Target, a DUF3253 domain-containing protein from a Planctomycetota bacterium: MEHESASNNDIRDEIFRLLMGMKPGESICPSDVARGFGSKWRQLMTHVREVVTDMARDGAIEVTLRGELIDVEEVDLESIRGPLRIRLAQKPSDSH

Starting binder, a nanobody (VHH): QVQLVESGGGLVQAGGSLRLSCAASGSISNIFFMGWYRQAPGKQREVVATSVENYPPFYADSVKGRFTISRDNDKNTVDLQMNNLKPEDTADYYCRAYVDVRGGGRYDYWGQGTQVTVSS

Predicted complex (target, then binder):
Amino acid sequence: MEHESASNNDIRDEIFRLLMGMKPGESICPSDVARGFGSKWRQLMTHVREVVTDMARDGAIEVTLRGELIDVEEVDLESIRGPLRIRLAQKPSDSH
Amino acid sequence: QVQLVESGGGLVQAGGSLRLSCAASGSISNIFFMGWYRQAPGKQREVVATSVENYPPFYADSVKGRFTISRDNDKNTVDLQMNNLKPEDTADYYCRAYVDVRGGGRYDYWGQGTQVTVSS
């Protein structure tokens, strides 16, 4: 609670650091973010997913599962089994 | 097309200051982020500071408290004020922007770089 609030900015900064160090469209998994904070990274996984959810709601990042975009307004990331990926938000290139 | 042009690099004594500037020009509808990266000889390019739309700026740990990023959305510029410079800050500094262009699409652009040398 107190620790989670104090580390939200650190988690967001780590997500951006990783994604902004790579080519657009490349992705990471949530554990890549948590591992940036040391050997007890597993304890941070719920907190990382919360920050990811908030950043996706803001339109800064996208979350995918097996290549399919996840709508964080409809799906709780804690409920998903499988390899989640995180990437910088992509603007659609084709308009209809 | 979008171009990024850096300026402000040079030679400075340790403890000194420099201000880098980067201007984005072209068919821009929005800039998602602008930031500064650096690459020392023989090393990988690393992030220094970025300004992301609607978020506080973030800084690499090595520059926190010494460098300040500022962004002017009206001019599509980003500046990096570098204070208390150290020899380990010596590098080529690159501007990067992730830009929404007119006509659609979001693209990643890099400047040509500006060299900063900090002598001891």

The site combined a helical surface of the target (Arg12, Asp13, Phe16, Arg17, Met20 and Asp58) with loop residues such as Met22, Pro24 and Ala60, and a stretch running from Leu88 toward the C-terminus. The starting binder laid CDR2 mainly against the helices, while CDR3 reached the region around target Pro24 and Leu88. Residues are numbered sequentially along each chain, not by an antibody scheme. All structures and outcomes here were predicted by a model, and none was tested experimentally.

## Step 1: Positions 33 and 55

Phe33Trp with Tyr55Asn made the binder far less likely to bind, by the model. Binder Phe33 in CDR1 had rested on target Met20. Tyr55 in CDR2 had packed against target Arg12, Phe16, Asp58 and Ala60 and hydrogen-bonded to Asp58. The variant had no reliable pose. Losing the broad tyrosine ring or crowding Met20 with tryptophan could each have been responsible.

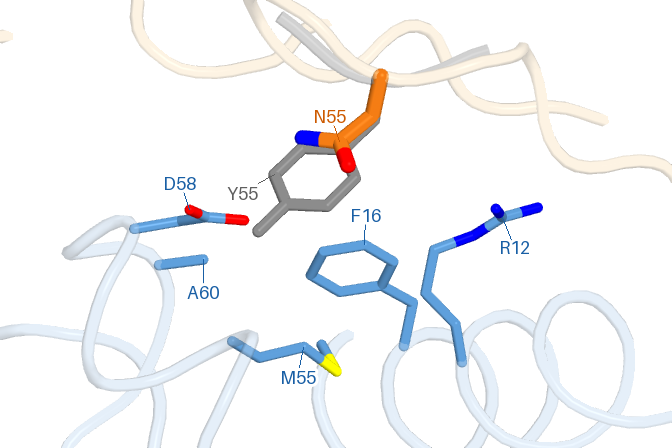
Tyr55Asn overlaid on the earlier pose, with the old side chain gray, the new one orange, and target Arg12, Phe16, Met55, Asp58 and Ala60 blue. Dashes in these pictures mark polar contacts in a single prediction; a bond that most other predictions lack is treated as absent in the text.

## Step 2: Position 32

Phe32Tyr came out far behind the starting design in the prediction. Binder Phe32 in CDR1 had touched target Ala60, and with tyrosine there the model could not place the binder confidently. Only a hydroxyl had been added, which suggested that this spot lacked room or a partner for a polar group.

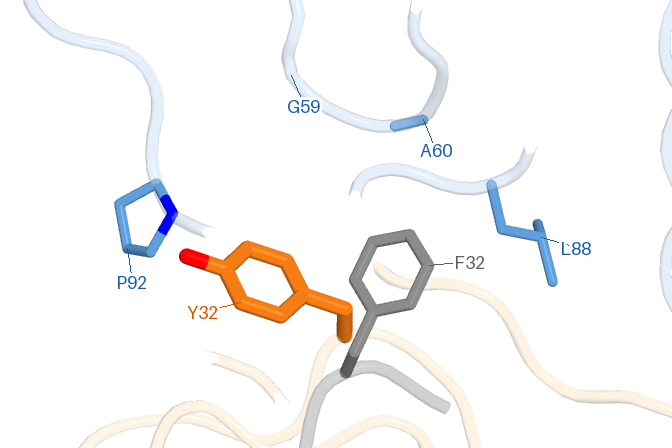
Phe32Tyr with target Gly59, Ala60, Leu88 and Pro92.

## Step 3: Positions 33 and 107

Phe33Val with Tyr107Gln came out far ahead in the prediction and became the best design so far. The smaller valine still touched target Met20, although binder Val52 no longer did. Position 107 in CDR3 had no stable target contact as either tyrosine or glutamine. The contacts did not explain the gain, and neither change could be credited alone.

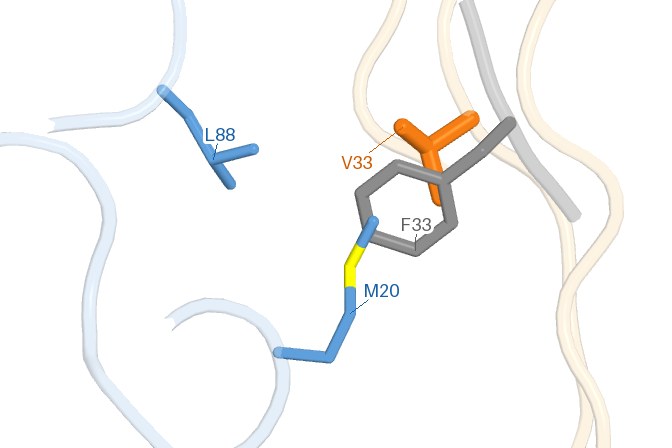
Phe33Val with target Met20 and Leu88.

## Step 4: Position 58

Phe58Asn made binding more likely, by the model, and was carried forward. In CDR2, the phenylalanine had lain against target Asp13 and Arg17, whereas asparagine formed a hydrogen bond to the Asp13 backbone. A large ring may have been a poor fit beside these charged residues. The gain came even though binder Tyr37 stopped packing on target Met20 and binder Asp100 lost a salt bridge with target Lys91.

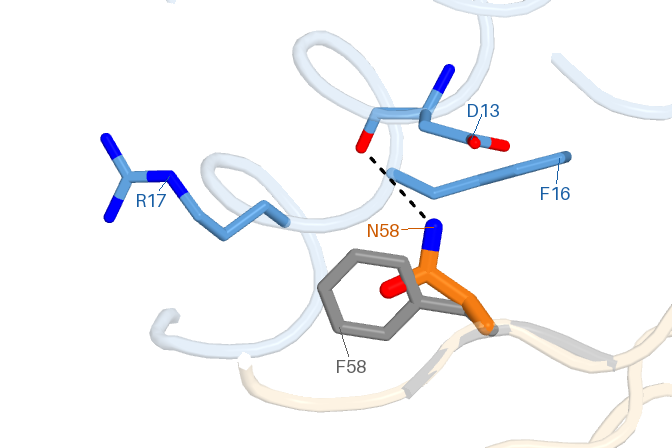
Phe58Asn with target Asp13, Phe16 and Arg17.

## Step 5: Positions 98 and 108

With Tyr98Arg and Asp108Ile, the design fell far behind the best design so far in the prediction. In CDR3, Tyr98 had covered target Pro24 and Leu88, and Asp108 had also touched Pro24. No dependable pose remained. Arginine was plausibly a poor substitute for a ring on this nonpolar patch, but the loss of the aspartate may also have mattered.

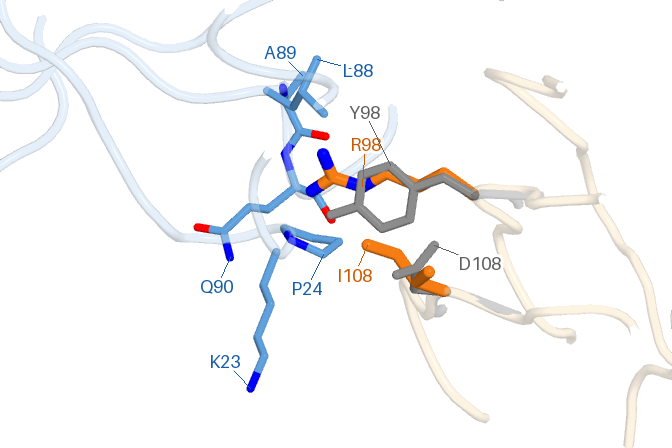
Tyr98Arg and Asp108Ile overlaid on the earlier pose, with target Lys23, Pro24, Leu88, Ala89 and Gln90.

## Step 6: Position 50

Thr50Pro was less likely to bind, by the model, and was dropped. Both residues touched target Met20 from CDR2. The variant even gained a hydrogen bond from binder Arg96 to the backbone of target Met22, and packing between binder Arg106 and target Lys91, so the contacts did not account for the decline. Proline, which lacks a backbone NH, may have disturbed the binder's own strand.

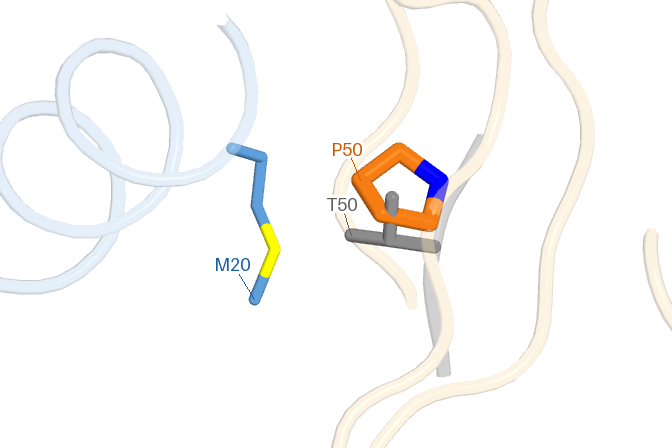
Thr50Pro with target Met20.

## Step 7: Position 58

Asn58Leu came out about level with the best design so far in the prediction, and asparagine stayed. Leucine gave up the hydrogen bond to the backbone of target Asp13 and instead packed against Asp13 and Phe16. Nonpolar contact apparently compensated for the polar one, so the hydrogen bond did not seem essential.

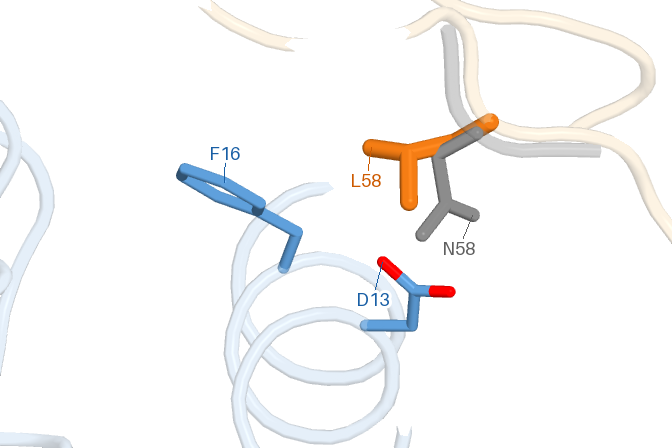
Asn58Leu with target Asp13 and Phe16.

## Step 8: Position 52

Val52Ile left the design about as likely to bind, by the model, and was not kept. Valine in CDR2 had touched only target Phe16, while the longer isoleucine reached Met20 as well. Binder Tyr37 also regained its packing on Met20. The extra methylene fitted this hydrophobic surface but brought no clear advantage on its own.

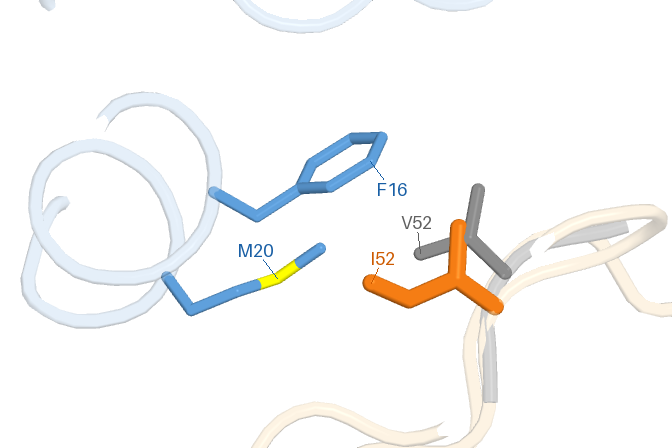
Val52Ile with target Phe16 and Met20.

## Step 9: Positions 96 and 100

Arg96Tyr with Asp100Ala came out far behind in the prediction. Within CDR3, Arg96 had only grazed target Met20, Met22 and Pro24 in the best design so far, and Asp100 had rested on target Pro92. The variant could not be placed with confidence. Such light contacts hardly explained the loss, although both charged side chains had made polar bonds to the target in earlier designs.

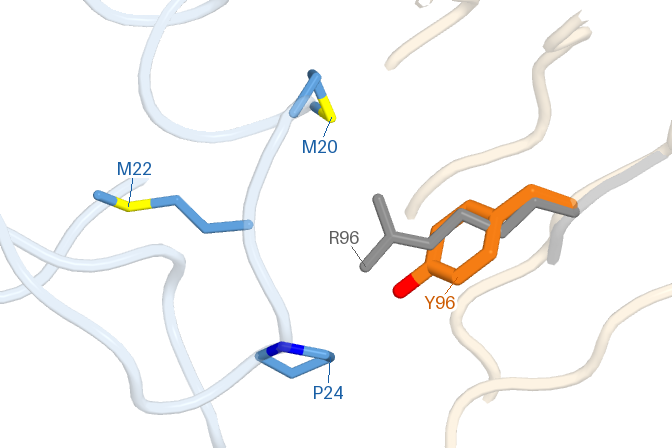
Arg96Tyr overlaid on the earlier pose, with target Met20, Met22 and Pro24.

## Step 10: Positions 98 and 106

The prediction put Tyr98Leu with Arg106Asn behind the best design so far. In CDR3, Leu98 kept the contact with target Pro24 but no longer reached Leu88, which binder Phe32 also ceased to touch. Asn106 retained the hydrogen bond to the backbone of target Ala89 and replaced packing on Gln90 with a bond between their backbones. Binder Tyr37 gained packing on target Met20, and binder Arg96 bonded to the target Met22 backbone. Uncovering Leu88 may have outweighed these gains, though neither change was isolated.

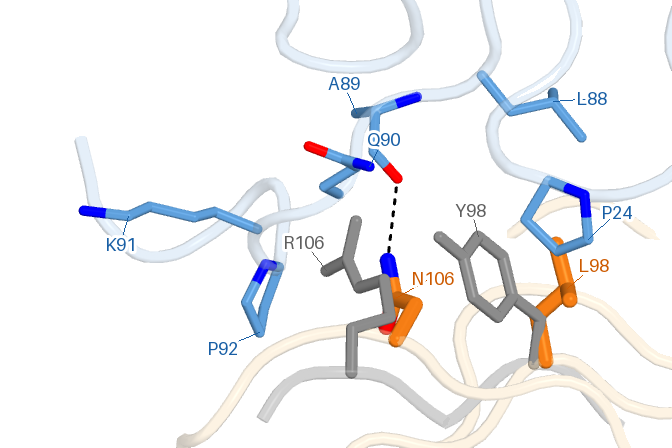
Arg106Asn and Tyr98Leu with target Pro24, Leu88, Ala89, Gln90, Lys91 and Pro92.

## Step 11: Positions 55, 56 and 108

Together, Tyr55Phe, Pro56Leu and Asp108Asn made binding far less likely, by the model. The first removed the hydroxyl available to bond with target Asp58. The second replaced a rigid CDR2 proline that lay on target Arg12, and the third neutralized the aspartate beside target Pro24. No reliable pose emerged, and any of the three could have been the cause.

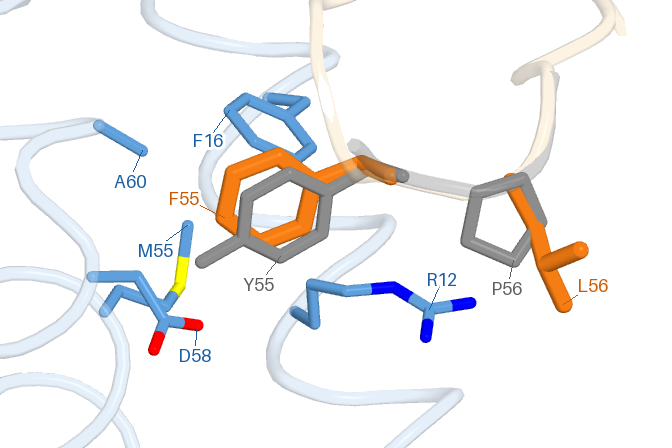
Tyr55Phe and Pro56Leu overlaid on the earlier pose, with target Arg12, Phe16, Met55, Asp58 and Ala60.

## Step 12: Positions 56, 98 and 106

Pro56Ile, Tyr98Asp and Arg106Gly left the design far behind in the prediction. The original residues had contacted target Arg12, the Pro24 and Leu88 patch, and Ala89 and Gln90, respectively. The model found no convincing placement for the variant. A carboxylate probably suited the nonpolar patch badly, while losing proline and adding glycine may have loosened CDR2 and CDR3.

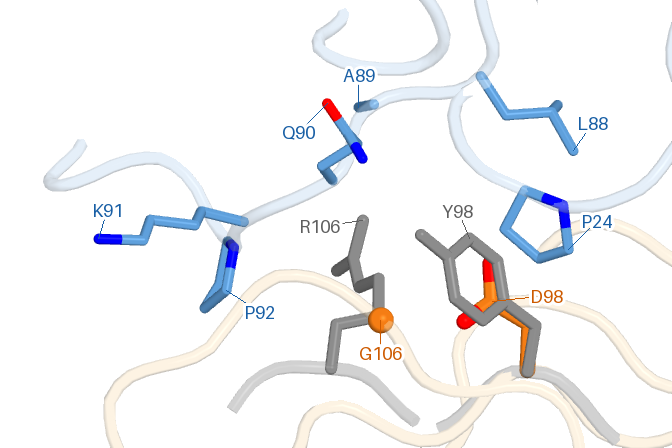
Tyr98Asp and Arg106Gly overlaid on the earlier pose, with target Pro24, Leu88, Ala89, Gln90, Lys91 and Pro92.

## Step 13: Positions 33, 52 and 58

Val33Phe, Val52Ile and Asn58Leu came out ahead in the prediction, and all three were carried forward. The restored Phe33 touched target Leu88 as well as Met20, while binder Phe32 left Leu88. Ile52 spanned target Phe16 and Met20, and Leu58 traded a hydrogen bond for packing on target Asp13, Phe16 and Arg17. Binder Tyr37 packed on Met20 again, and binder Arg96 and Tyr98 gained bonds to the backbones of target Met22 and Ala89, respectively.

Ile52 and Leu58 had each been neutral alone, so the gain may have come from Phe33 or from the three forming a more continuous hydrophobic surface. The result also suggested that valine at 33 had not been essential to the gain in step 3.

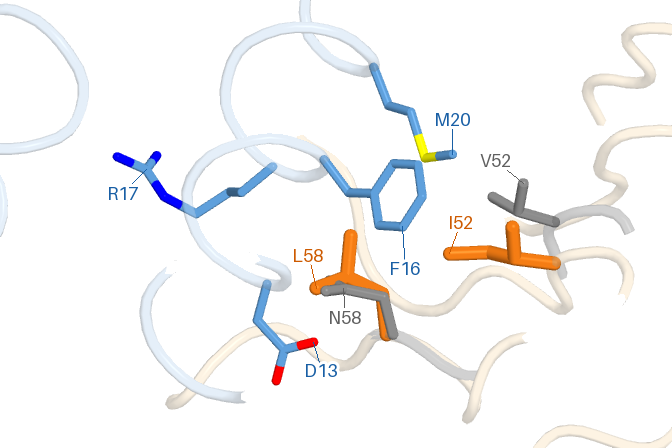
Asn58Leu and Val52Ile with target Asp13, Phe16, Arg17 and Met20.

## Step 14: Positions 58 and 105

By the model, Leu58Phe with Gly105Glu was far less likely to bind than the best design so far. Phenylalanine kept target Asp13 and Arg17 but lost Phe16. In CDR3, Gly105 had brushed target Lys91, Pro92 and Ser93, whereas glutamate made no lasting contact. Target Lys91 also lost its salt bridge with binder Asp100 and its backbone bond with binder Arg106. A poor fit for Phe58 agreed with step 4, but replacing the flexible glycine may also have distorted CDR3.

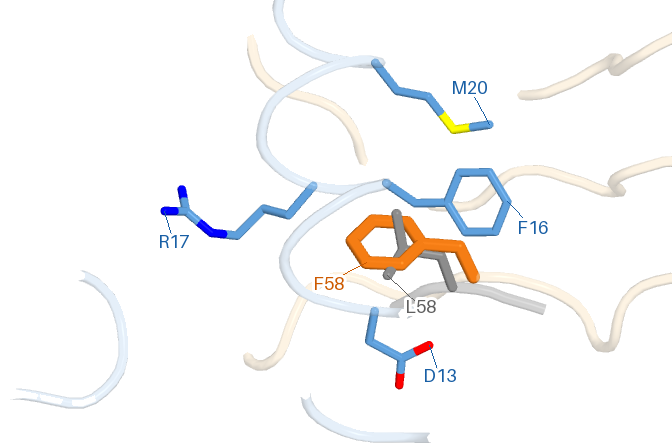
Leu58Phe with target Asp13, Phe16, Arg17 and Met20.

## Step 15: Positions 32, 96 and 103

A design carrying Phe32Tyr, Arg96Val and Gly103Ala came out far behind in the prediction. Binder Phe32 had touched target Ala60, Arg96 had hydrogen-bonded to the backbones of target Met20 and Met22, and Gly103 in CDR3 had skimmed target Ser93 and Asp94. The pose became unreliable. Valine could not supply the arginine's bonds, but Tyr32 alone had been as damaging in step 2 and may have been sufficient here.

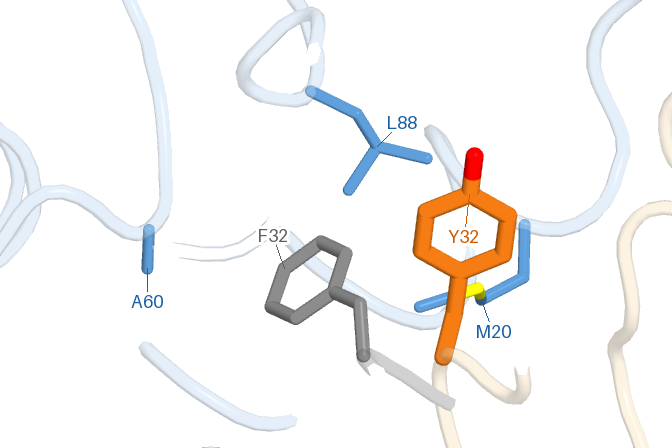
Phe32Tyr with target Met20, Ala60 and Leu88.

## Step 16: Positions 98 and 108

Tyr98Phe with Asp108Leu made the binder far less likely to bind, by the model. Phe98 still covered target Pro24 and Leu88 but lacked the tyrosine's hydrogen bond to the backbone of target Ala89, and Leu108 still touched Pro24. Binder Phe32 gained contact with Leu88, while binder Tyr37 lost its packing on target Met20. With so much packing preserved, the missing hydroxyl or carboxylate seemed the likelier cause.

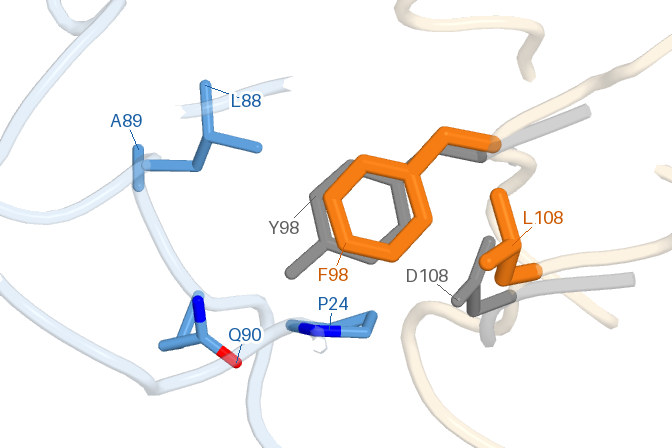
Tyr98Phe and Asp108Leu with target Pro24, Leu88, Ala89 and Gln90.

## The final design and its site

The best design overall came from step 13: QVQLVESGGGLVQAGGSLRLSCAASGSISNIFFMGWYRQAPGKQREVVATSIENYPPLYADSVKGRFTISRDNDKNTVDLQMNNLKPEDTADYYCRAYVDVRGGGRQDYWGQGTQVTVSS

It differed from the start by Val52Ile, Phe58Leu and Tyr107Gln, had a confidently modelled interface, and came out far ahead of the starting design in the prediction.

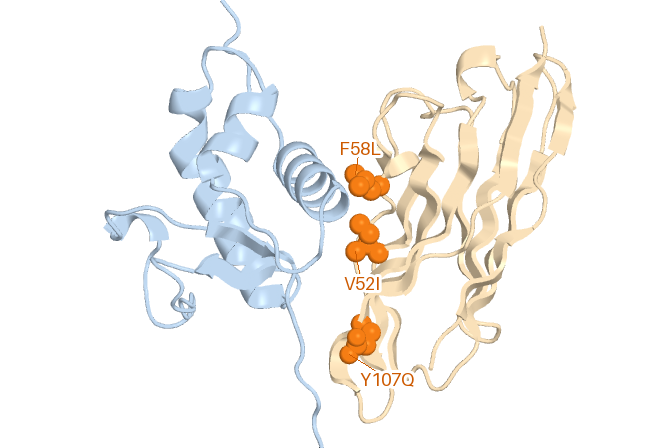
The final complex, with the target pale blue, the binder pale orange, and the side chains that differ from the start as orange spheres.

The predictions favored a largely hydrophobic cover over target Phe16 and Met20, built from binder Phe33, Tyr37, Val47, Thr50, Ile52, Tyr55 and Leu58. Position 58 did better with a medium-sized side chain, leucine or asparagine, than with phenylalanine. Beside this core, they favored phenylalanine at 32 against target Ala60, tyrosine at 55 to pack and to bond with target Asp58, and proline at 56 against target Arg12.

In CDR3, the favored design used Arg96 to bond with the backbones of target Met20 and Met22, and Tyr98 to cover target Pro24 and Leu88 while bonding to Ala89. Asp100 and Arg106 held target Lys91, and Asp108 lay against Pro24. Gln107 accompanied the large gain without a stable contact of its own.

The clearest things to avoid, by the model, were tyrosine at 32 and proline at 50, each unfavorable alone. Every variant that replaced binder Tyr55, Pro56, Arg96, Tyr98, Asp100, Arg106, Asp108 or the glycines at 103 and 105 also came out behind. Those changes always came in combination, so the predictions favored keeping these residues without showing that each was indispensable.